# Side-chain choices in an antibody Fv against DNA polymerase subunit beta

The target is DNA polymerase subunit beta from unclassified Eubacteriales, possibly a single domain of it.

Target sequence: MKEITPEIQQMLEELKEEVLKIAGSDVKKIILFGSYARGDYEEESDIDVMILVGSDNSKKYDNEIVDTQTDLCIKYGKVVMPLFYSYQYYKEKENSMPLYINVKNEGVTVYDAA

Starting Fv, numbered sequentially along each chain: VH: QVQLVQSGAEVKKPGSSVKVSCKASGGSISKSEISWVRQAPGQGLEWMGWISVRSGNTNYAQKFQGRVIITADESSNTAYMELNSLKSEDTAVYYCAKEASAYLFRSNYYSPGIIYIWGQGTMVTVSS VL: DIVLTQTPLSLPVSLGDQASISCRSSQSALYSNGNRYLHWYLQKPGQSPKLLIYKASKLASGVPDRFSGSGSGTDFTLKISRVEAEDLGVYFCSQSLKLHIQTFGAGTKLELK

Predicted structure:
Amino acid sequence: MKEITPEIQQMLEELKEEVLKIAGSDVKKIILFGSYARGDYEEESDIDVMILVGSDNSKKYDNEIVDTQTDLCIKYGKVVMPLFYSYQYYKEKENSMPLYINVKNEGVTVYDAA
Amino acid sequence: QVQLVQSGAEVKKPGSSVKVSCKASGGSISKSEISWVRQAPGQGLEWMGWISVRSGNTNYAQKFQGRVIITADESSNTAYMELNSLKSEDTAVYYCAKEASAYLFRSNYYSPGIIYIWGQGTMVTVSS
Amino acid sequence: DIVLTQTPLSLPVSLGDQASISCRSSQSALYSNGNRYLHWYLQKPGQSPKLLIYKASKLASGVPDRFSGSGSGTDFTLKISRVEAEDLGVYFCSQSLKLHIQTFGAGTKLELK
Repeated sequence: MKEITPEIQQMLEELKEEVLKIAGSDVKKIILFGSYARGDYEEESDIDVMILVGSDNSKKYDNEIVDTQTDLCIKYGKVVMPLFYSYQYYKEKENSMPLYINVKNEGVTVYDAA
Repeated sequence: QVQLVQSGAEVKKPGSSVKVSCKASGGSISKSEISWVRQAPGQGLEWMGWISVRSGNTNYAQKFQGRVIITADESSNTAYMELNSLKSEDTAVYYCAKEASAYLFRSNYYSPGIIYIWGQGTMVTVSS
Repeated sequence: DIVLTQTPLSLPVSLGDQASISCRSSQSALYSNGNRYLHWYLQKPGQSPKLLIYKASKLASGVPDRFSGSGSGTDFTLKISRVEAEDLGVYFCSQSLKLHIQTFGAGTKLELK
């Protein structure tokens, strides 16, 4: 199983900083999931990141995060897929929806407000 | 980082065709967008066209429409540009270039692409 | 069609000079996300172009901070605070506002007096 490289750790730290600038205290948790969290990623694999926010309208940050995606792509040569989700809905569905079950079981916490 | 390595220089006669390859290393092209840009000797950069490797969709500059074919082969990690009916004015260095862009499917939002990686270039000389 | 007009076409300098290169776009480079999709590339003699500045003002990885970019919707400037020998070459501006299309200026040659 592949470890997260120092370069990817630095990229995730920068992503966290940008997410906190975008959404502030609304951010409850940031979770790496998918192949990078499992350690079975390929060079071309997307870096999947779930950003859990307190607001029910999690889409309100979508336009701002897209700037971060492009900047990280140019700097690190990686495709990051950061999406905002409702924290409350995640907690309600974490044992029933396949995506959220996978995130709960394999996710690596990048940031936790608690 | 991804590198783009192009095929070697070619000398062609007028009326013939050329197919330049562009192989990615250090990453896959399967989710990439690739532009082709040429530069005649002593001249500026001229965009020829673009491909989304994932979808196979292309867009060509009007000047080259009907003469240029841009393709990609995910299994060999290679993009191709074919230019037909060559003329002496087609003598140039041909570059492949990788774009950075973002797509946010739940909002159906696309960001414009930004070329950030260039191949080393392929000289194509068209002469009798 | 978008036209990018670069001035000057040739810029003779001495090492250590400040340099300023202009790019004017026939249409705004401002996209709906608030970014300006006007970029700068440097092509050193015998080399491929390299990304220098993107989105008008952001430095690409490894680009020294003596380079800066600025501009509005149609008028853009690249500046070099102190020209070094490695900065010599041709500077191209580019606009990518229309999806799946790239537009280039004619280039500005930065060369020794």

All structures and binding outcomes here are computed predictions, and none has been measured in an assay.

## The contacts at target Ile74 and Asp67

For this binder, heavy I114L is predicted to hinder binding. Heavy Ile114, in CDR-H3, rests against target Ile74, and leucine does the same, while light Lys55 gains a salt bridge and a backbone hydrogen bond with target Asp67. These contacts don't explain the decline. The starting design remains the running best.

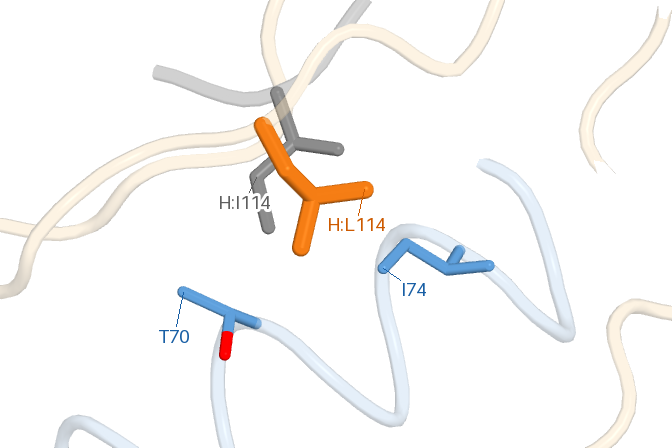
Heavy I114L beside target Thr70 and Ile74, with the old side chain in gray, the new one in orange and target residues in blue. Dashes in these pictures mark polar contacts in a single prediction; only those that persist from model to model count as bonds in the text.

Set against the running best, light N35S is predicted to outperform it. This CDR-L1 position hydrogen bonds to target Asp67 with either side chain. Around it, light Ser32 gains a hydrogen bond to target Asn63, heavy Ser111 meets target Val66, and light Tyr54 meets target Asp71, although heavy Arg106 loses its salt bridge to target Asp62. The shorter serine may let its neighbors settle closer to the helix while still satisfying the aspartate. N35S is carried forward.

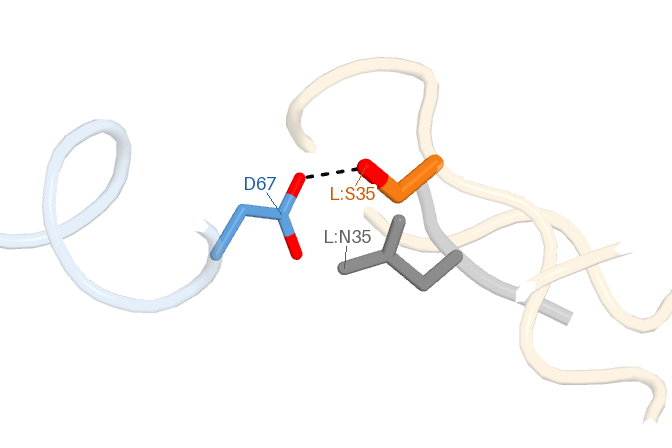
Light N35S next to target Asp67.

Light S35W, within the same binding loop, disfavors binding in the prediction. Tryptophan keeps the hydrogen bond to target Asp67 and also leans on that residue. Heavy Arg106 regains its salt bridge and heavy Lys31 bonds to the backbone of target Glu44, but the contacts just gained by heavy Ser111 and light Ser32 disappear. Since asparagine, serine and tryptophan all make the hydrogen bond, serine's advantage plausibly lies in its small size. Serine stays.

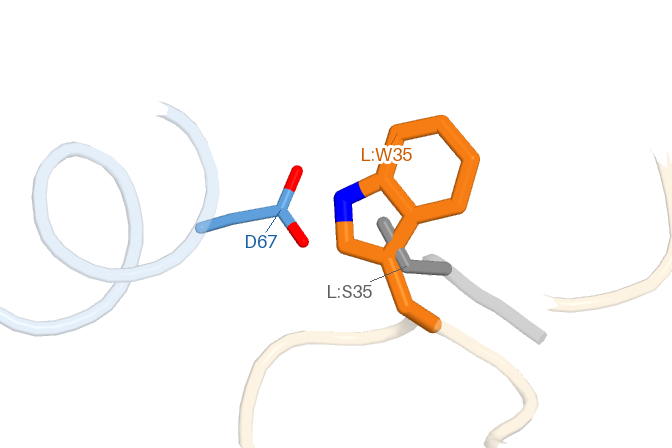
Light S35W next to target Asp67.

## The heavy-chain loops and the surface around target Val66

The design combining heavy A102G, F105P and S111T is probably a better binder, going by the prediction. All three sit in CDR-H3. Heavy Ala102 lies against target Val66 and Gln69, whereas glycine only brushes them and Thr70. Heavy position 105 trades a faint contact with target Leu83 for one with Met81, and heavy Thr111 keeps serine's contact with target Val66.

The gains appear at other residues. The backbone of heavy Tyr103 now hydrogen bonds to target Gln69, heavy Leu104 meets that same glutamine, and heavy Lys31 bonds to the backbone of target Glu44, while light Ser32 lets go of target Asn63. Glycine allows unusual backbone angles and proline restricts them, so a better-fitting loop shape is a reasonable inference. No single replacement can take the credit, and all three enter the running best.

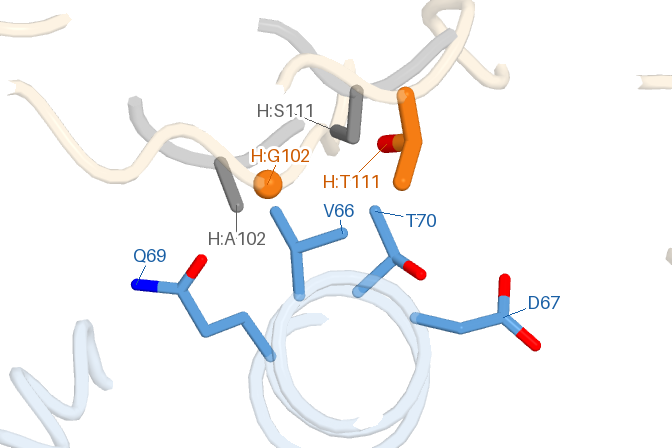
Heavy A102G and S111T with target Val66, Asp67, Gln69 and Thr70.

For this binder, heavy S52D is expected to be binding-neutral. Neither serine nor aspartate at this CDR-H2 position holds a lasting contact with the target, so the new charge presumably has little to act on. The replacement is not kept.

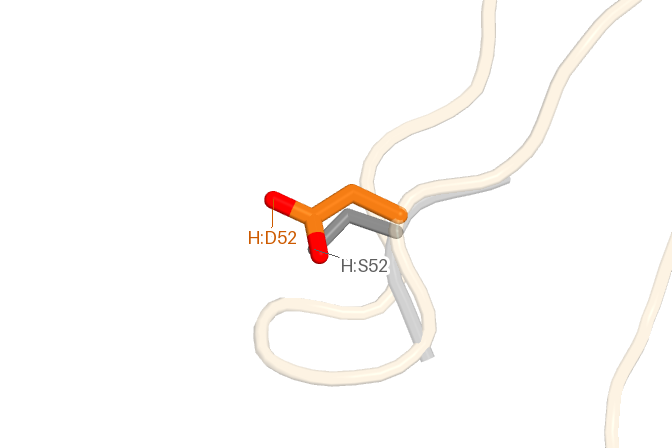
Heavy S52D, with no target residue near enough to be drawn.

The set of heavy Y103T, L104T and S107T is computed to underperform the running best. Heavy position 103 keeps its bond to target Gln69, as one might expect of a bond made through the backbone. Heavy Leu104, however, lies across target Asp62, Val66, Gln69 and Pro82, and the shorter, more polar threonine only skims that area. At heavy position 107, the hydrogen bond moves from target Asp62 to Asn63. Losing the leucine's nonpolar bulk is a likely cause, though this design doesn't isolate it. All three are dropped.

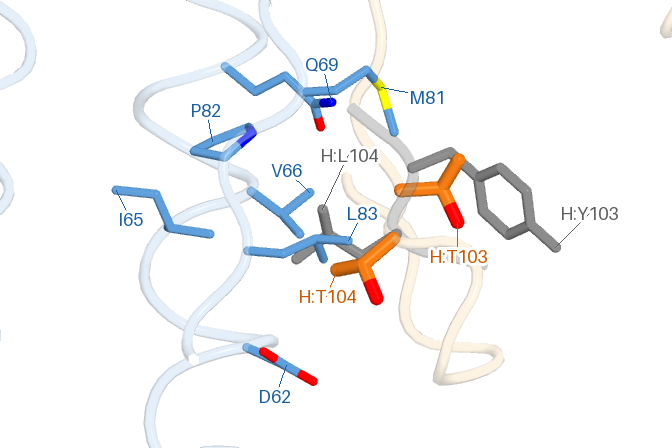
Heavy L104T and Y103T with target Asp62, Ile65, Val66, Gln69, Met81, Pro82 and Leu83.

## Around target Asp71, Cys73 and Ile74

Light Y54L, at a framework position within the binding region, has a neutral influence on predicted binding. The tyrosine covers target Asp71 and Ile74, which leucine hardly reaches. Some CDR-H3 packing also lapses, while heavy Gln1 picks up a hydrogen bond to the backbone of target Ile74. The ring seems less essential than its contacts suggest, but with nothing gained, the running best keeps it.

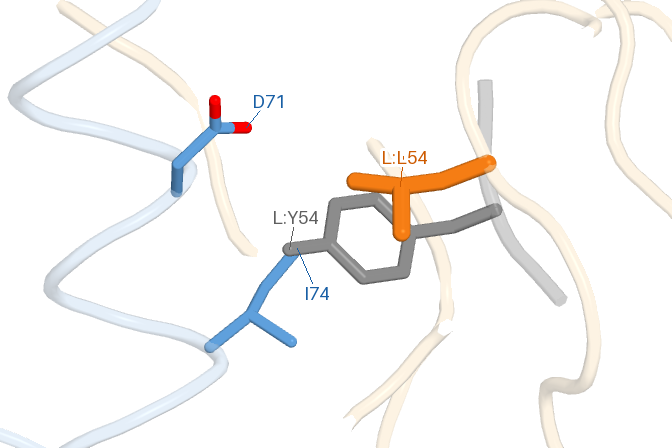
Light Y54L beside target Asp71 and Ile74.

Heavy G102E with light K58N and S61L is modelled as a far worse binder. Heavy Glu102 presses on target Gln69 where glycine made only slight contact. Heavy Tyr103 loses its backbone bond to that glutamine, and heavy Leu104 comes off target Asp62 and Pro82. In CDR-L2, light Asn58 has nothing to replace the lysine's salt bridge to target Asp71, while light position 61 just grazes target Lys75 either way.

Crowding under CDR-H3 could be responsible. So could charge, since the binder gains an acid and loses a base opposite an acidic helix. None of the replacements is kept.

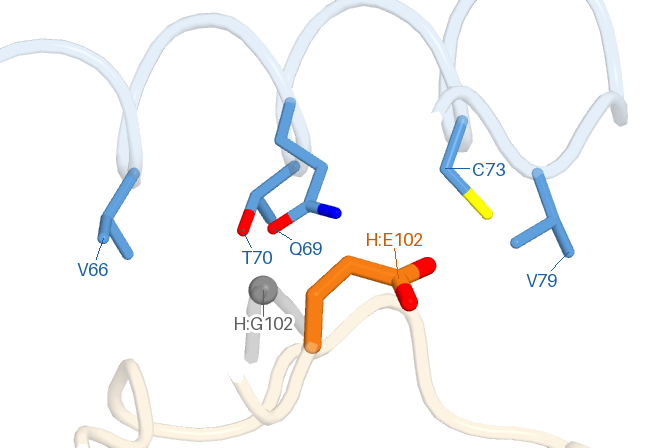
Heavy G102E with target Val66, Gln69, Thr70, Cys73 and Val79.

For this binder, heavy G27R, Y103W and Y116S together are predicted to hinder binding severely. In CDR-H1, heavy Arg27 turns a marginal contact with target Glu43 into a salt bridge and bonds to the backbone of target Gly77, but it also brings its positive charge close to target Lys78. Heavy Trp103 retains the backbone bond to target Gln69. Heavy Ser116 gives up the tyrosine's packing against target Cys73 and Ile74, and light Leu51 loses that isoleucine too. Uncovering this hydrophobic patch may well outweigh the new salt bridge, although the effects can't be separated. The running best is unchanged.

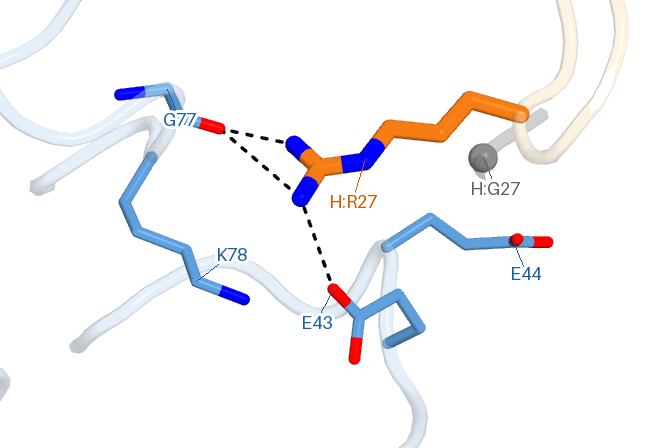
Heavy G27R among target Glu43, Glu44, Gly77 and Lys78.

Compared with the running best, the design with heavy S101H, S107I and Y116H is expected to underperform. Heavy position 101 is only just in reach of target Thr70 before and after. Heavy Ile107 still touches target Asp62 but has no hydroxyl to bond with it, and heavy His116 holds target Ile74 while losing Cys73. Heavy Tyr109 also lifts off target Asp62 and Asn63. Either the missing hydrogen bond or the smaller ring could contribute, and the whole set is left behind.

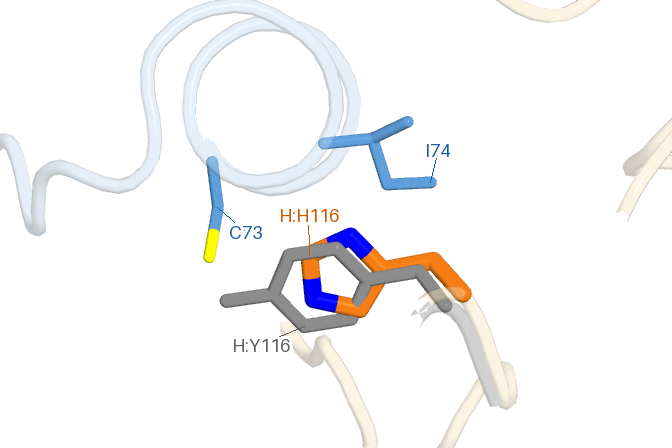
Heavy Y116H beside target Cys73 and Ile74.

## CDR-L2 and CDR-H3 around target Thr70

Light K55H, within CDR-L2, is predicted to favor binding to the target. This is surprising, because light Lys55 forms salt bridges with target Asp67 and Asp71 and hydrogen bonds to target Thr70 and the Asp67 backbone, whereas histidine merely grazes Asp67.

Elsewhere, heavy Leu104 exchanges target Gln69 for Ile65, heavy Tyr109 and light Asn33 gain hydrogen bonds to target Asn63, and heavy Arg106 moves away from the like charge of target Lys59. The benefit may therefore come from how the rest of the interface settles. K55H joins the running best.

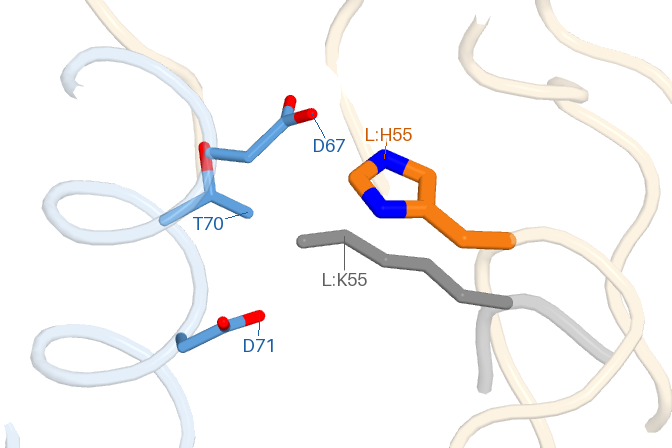
Light K55H with target Asp67, Thr70 and Asp71.

Heavy G102K probably makes a far worse binder, according to the prediction. In the running best, the backbone of heavy Gly102 hydrogen bonds to target Thr70. Lysine loses that bond and lies against target Gln69 instead. Heavy Leu104 leaves target Ile65, heavy Tyr109 loses its bond to target Asn63, and heavy Arg106 is back beside target Lys59. This replacement comes alone, so the cost belongs to heavy position 102, where the loop appears to run too close to the helix for a long side chain. Glycine stays.

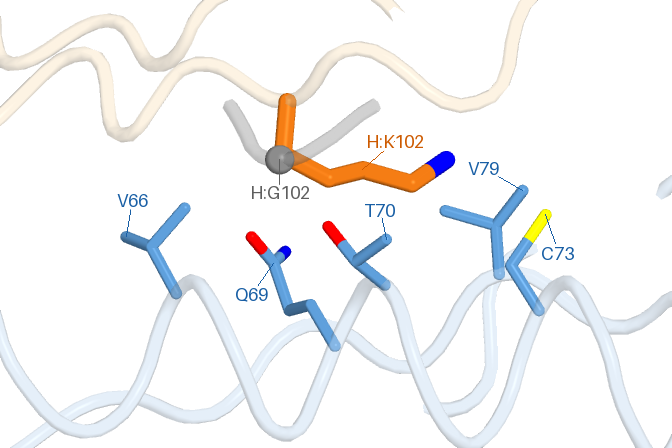
Heavy G102K with target Val66, Gln69, Thr70, Cys73 and Val79.

For this binder, light H55R is computed to be binding-neutral. Arginine restores the salt bridges to target Asp67 and Asp71 that histidine lacks. Meanwhile heavy Arg106 again nears target Lys59, and heavy-chain contacts with target Ile65, Asn63 and Cys73 are lost, so gains and losses may cancel. Because arginine does about as well as histidine, positive charge alone can't explain why lysine fares worse here. The running best keeps histidine.

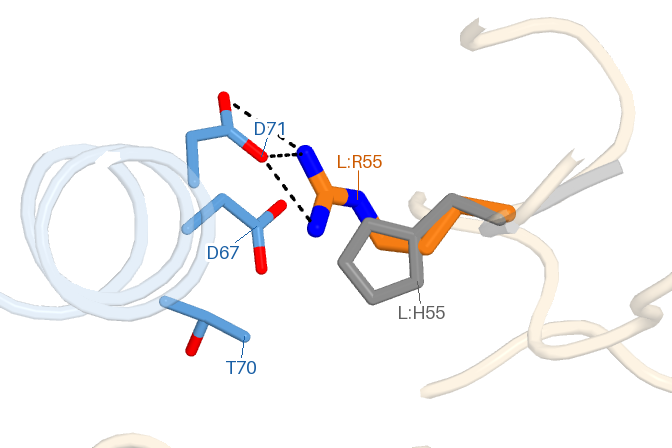
Light H55R with target Asp67, Thr70 and Asp71.

## CDR-H1, CDR-H3 and the target's acidic loop

Heavy K31N, within CDR-H1, has a neutral influence on modelled binding. The lysine forms a salt bridge with target Asp46 and bonds to the backbone of target Glu44, while asparagine keeps only a faint touch on Glu44. Such pairings on a loop may be worth little because water competes for them. Lysine is retained.

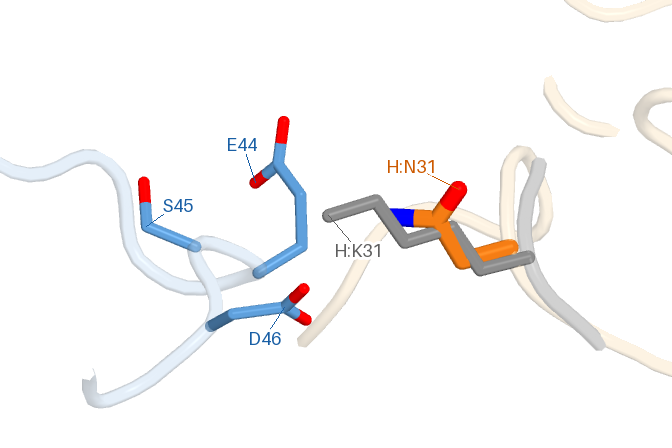
Heavy K31N near target Glu44, Ser45 and Asp46.

Heavy G27H, G102Y and Y116W together give what is predicted to be a far worse binder. Heavy His27, like the glycine, scarcely reaches the target. Heavy Tyr102 spreads over target Val66, Gln69, Met81 and Pro82 and bonds to the Pro82 backbone, and heavy Trp116 adds target Gly77 to its contacts with Cys73 and Ile74.

But the Fv shifts on the target, the backbone bonds from heavy positions 102 and 103 to target Thr70 and Gln69 vanish, and heavy Ala100 leaves target Cys73. Bulk at heavy position 102 is the natural suspect given G102K, though the other replacements may share the blame. The set is not kept.

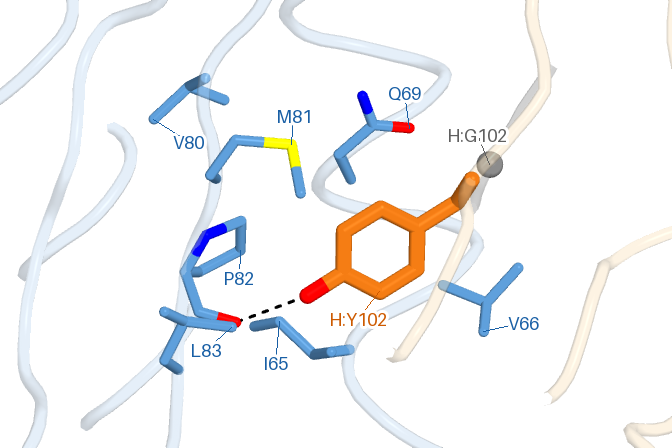
Heavy G102Y with target Ile65, Val66, Gln69 and Val80 through Leu83.

## The whole interface

The best design overall carries heavy A102G, F105P and S111T with light N35S and K55H. It is predicted to bind far better than the starting Fv, and its interface is modelled with confidence.

Final sequence: VH: QVQLVQSGAEVKKPGSSVKVSCKASGGSISKSEISWVRQAPGQGLEWMGWISVRSGNTNYAQKFQGRVIITADESSNTAYMELNSLKSEDTAVYYCAKEASGYLPRSNYYTPGIIYIWGQGTMVTVSS VL: DIVLTQTPLSLPVSLGDQASISCRSSQSALYSNGSRYLHWYLQKPGQSPKLLIYHASKLASGVPDRFSGSGSGTDFTLKISRVEAEDLGVYFCSQSLKLHIQTFGAGTKLELK

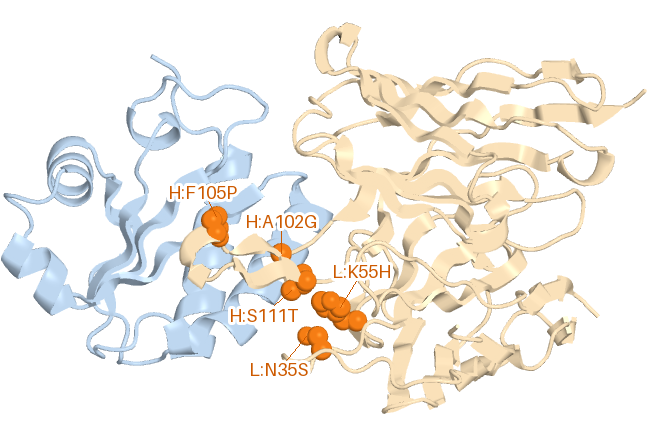
The whole final complex, with the target in pale blue, the binder in pale orange and side chains that differ from the start as orange spheres.

The predictions favor a CDR-H3 that lies close along the target helix, with heavy Gly102 and Tyr103 bonding through their backbones to target Thr70 and Gln69. Heavy Pro105 and Thr111 accompany the glycine, though their separate worth is untested. Beside them, heavy Arg106 lies along the target strand from Leu83 to Tyr85.

Designs with several replacements suggest keeping a hydrophobic leucine at heavy 104 for target Ile65, Val66 and Pro82, a serine at heavy 107 for target Asp62, and a tyrosine at heavy 116 over target Cys73 and Ile74. They also suggest keeping light Lys58 opposite target Asp71. Single replacements favor a small hydrogen-bonding residue at light 35, facing target Asp67, along with histidine or arginine at light 55 and isoleucine over leucine at heavy 114. Heavy 31, heavy 52 and light 54 tolerate the replacements tried.

Above all, the predictions argue against a large side chain at heavy 102, since every design with one is computed to bind far worse, whether it is acidic, basic or aromatic. They also discourage bulk at light 35, stripping nonpolar cover from heavy 104 or 116, and adding local contacts at the expense of the fit of the neighboring loops.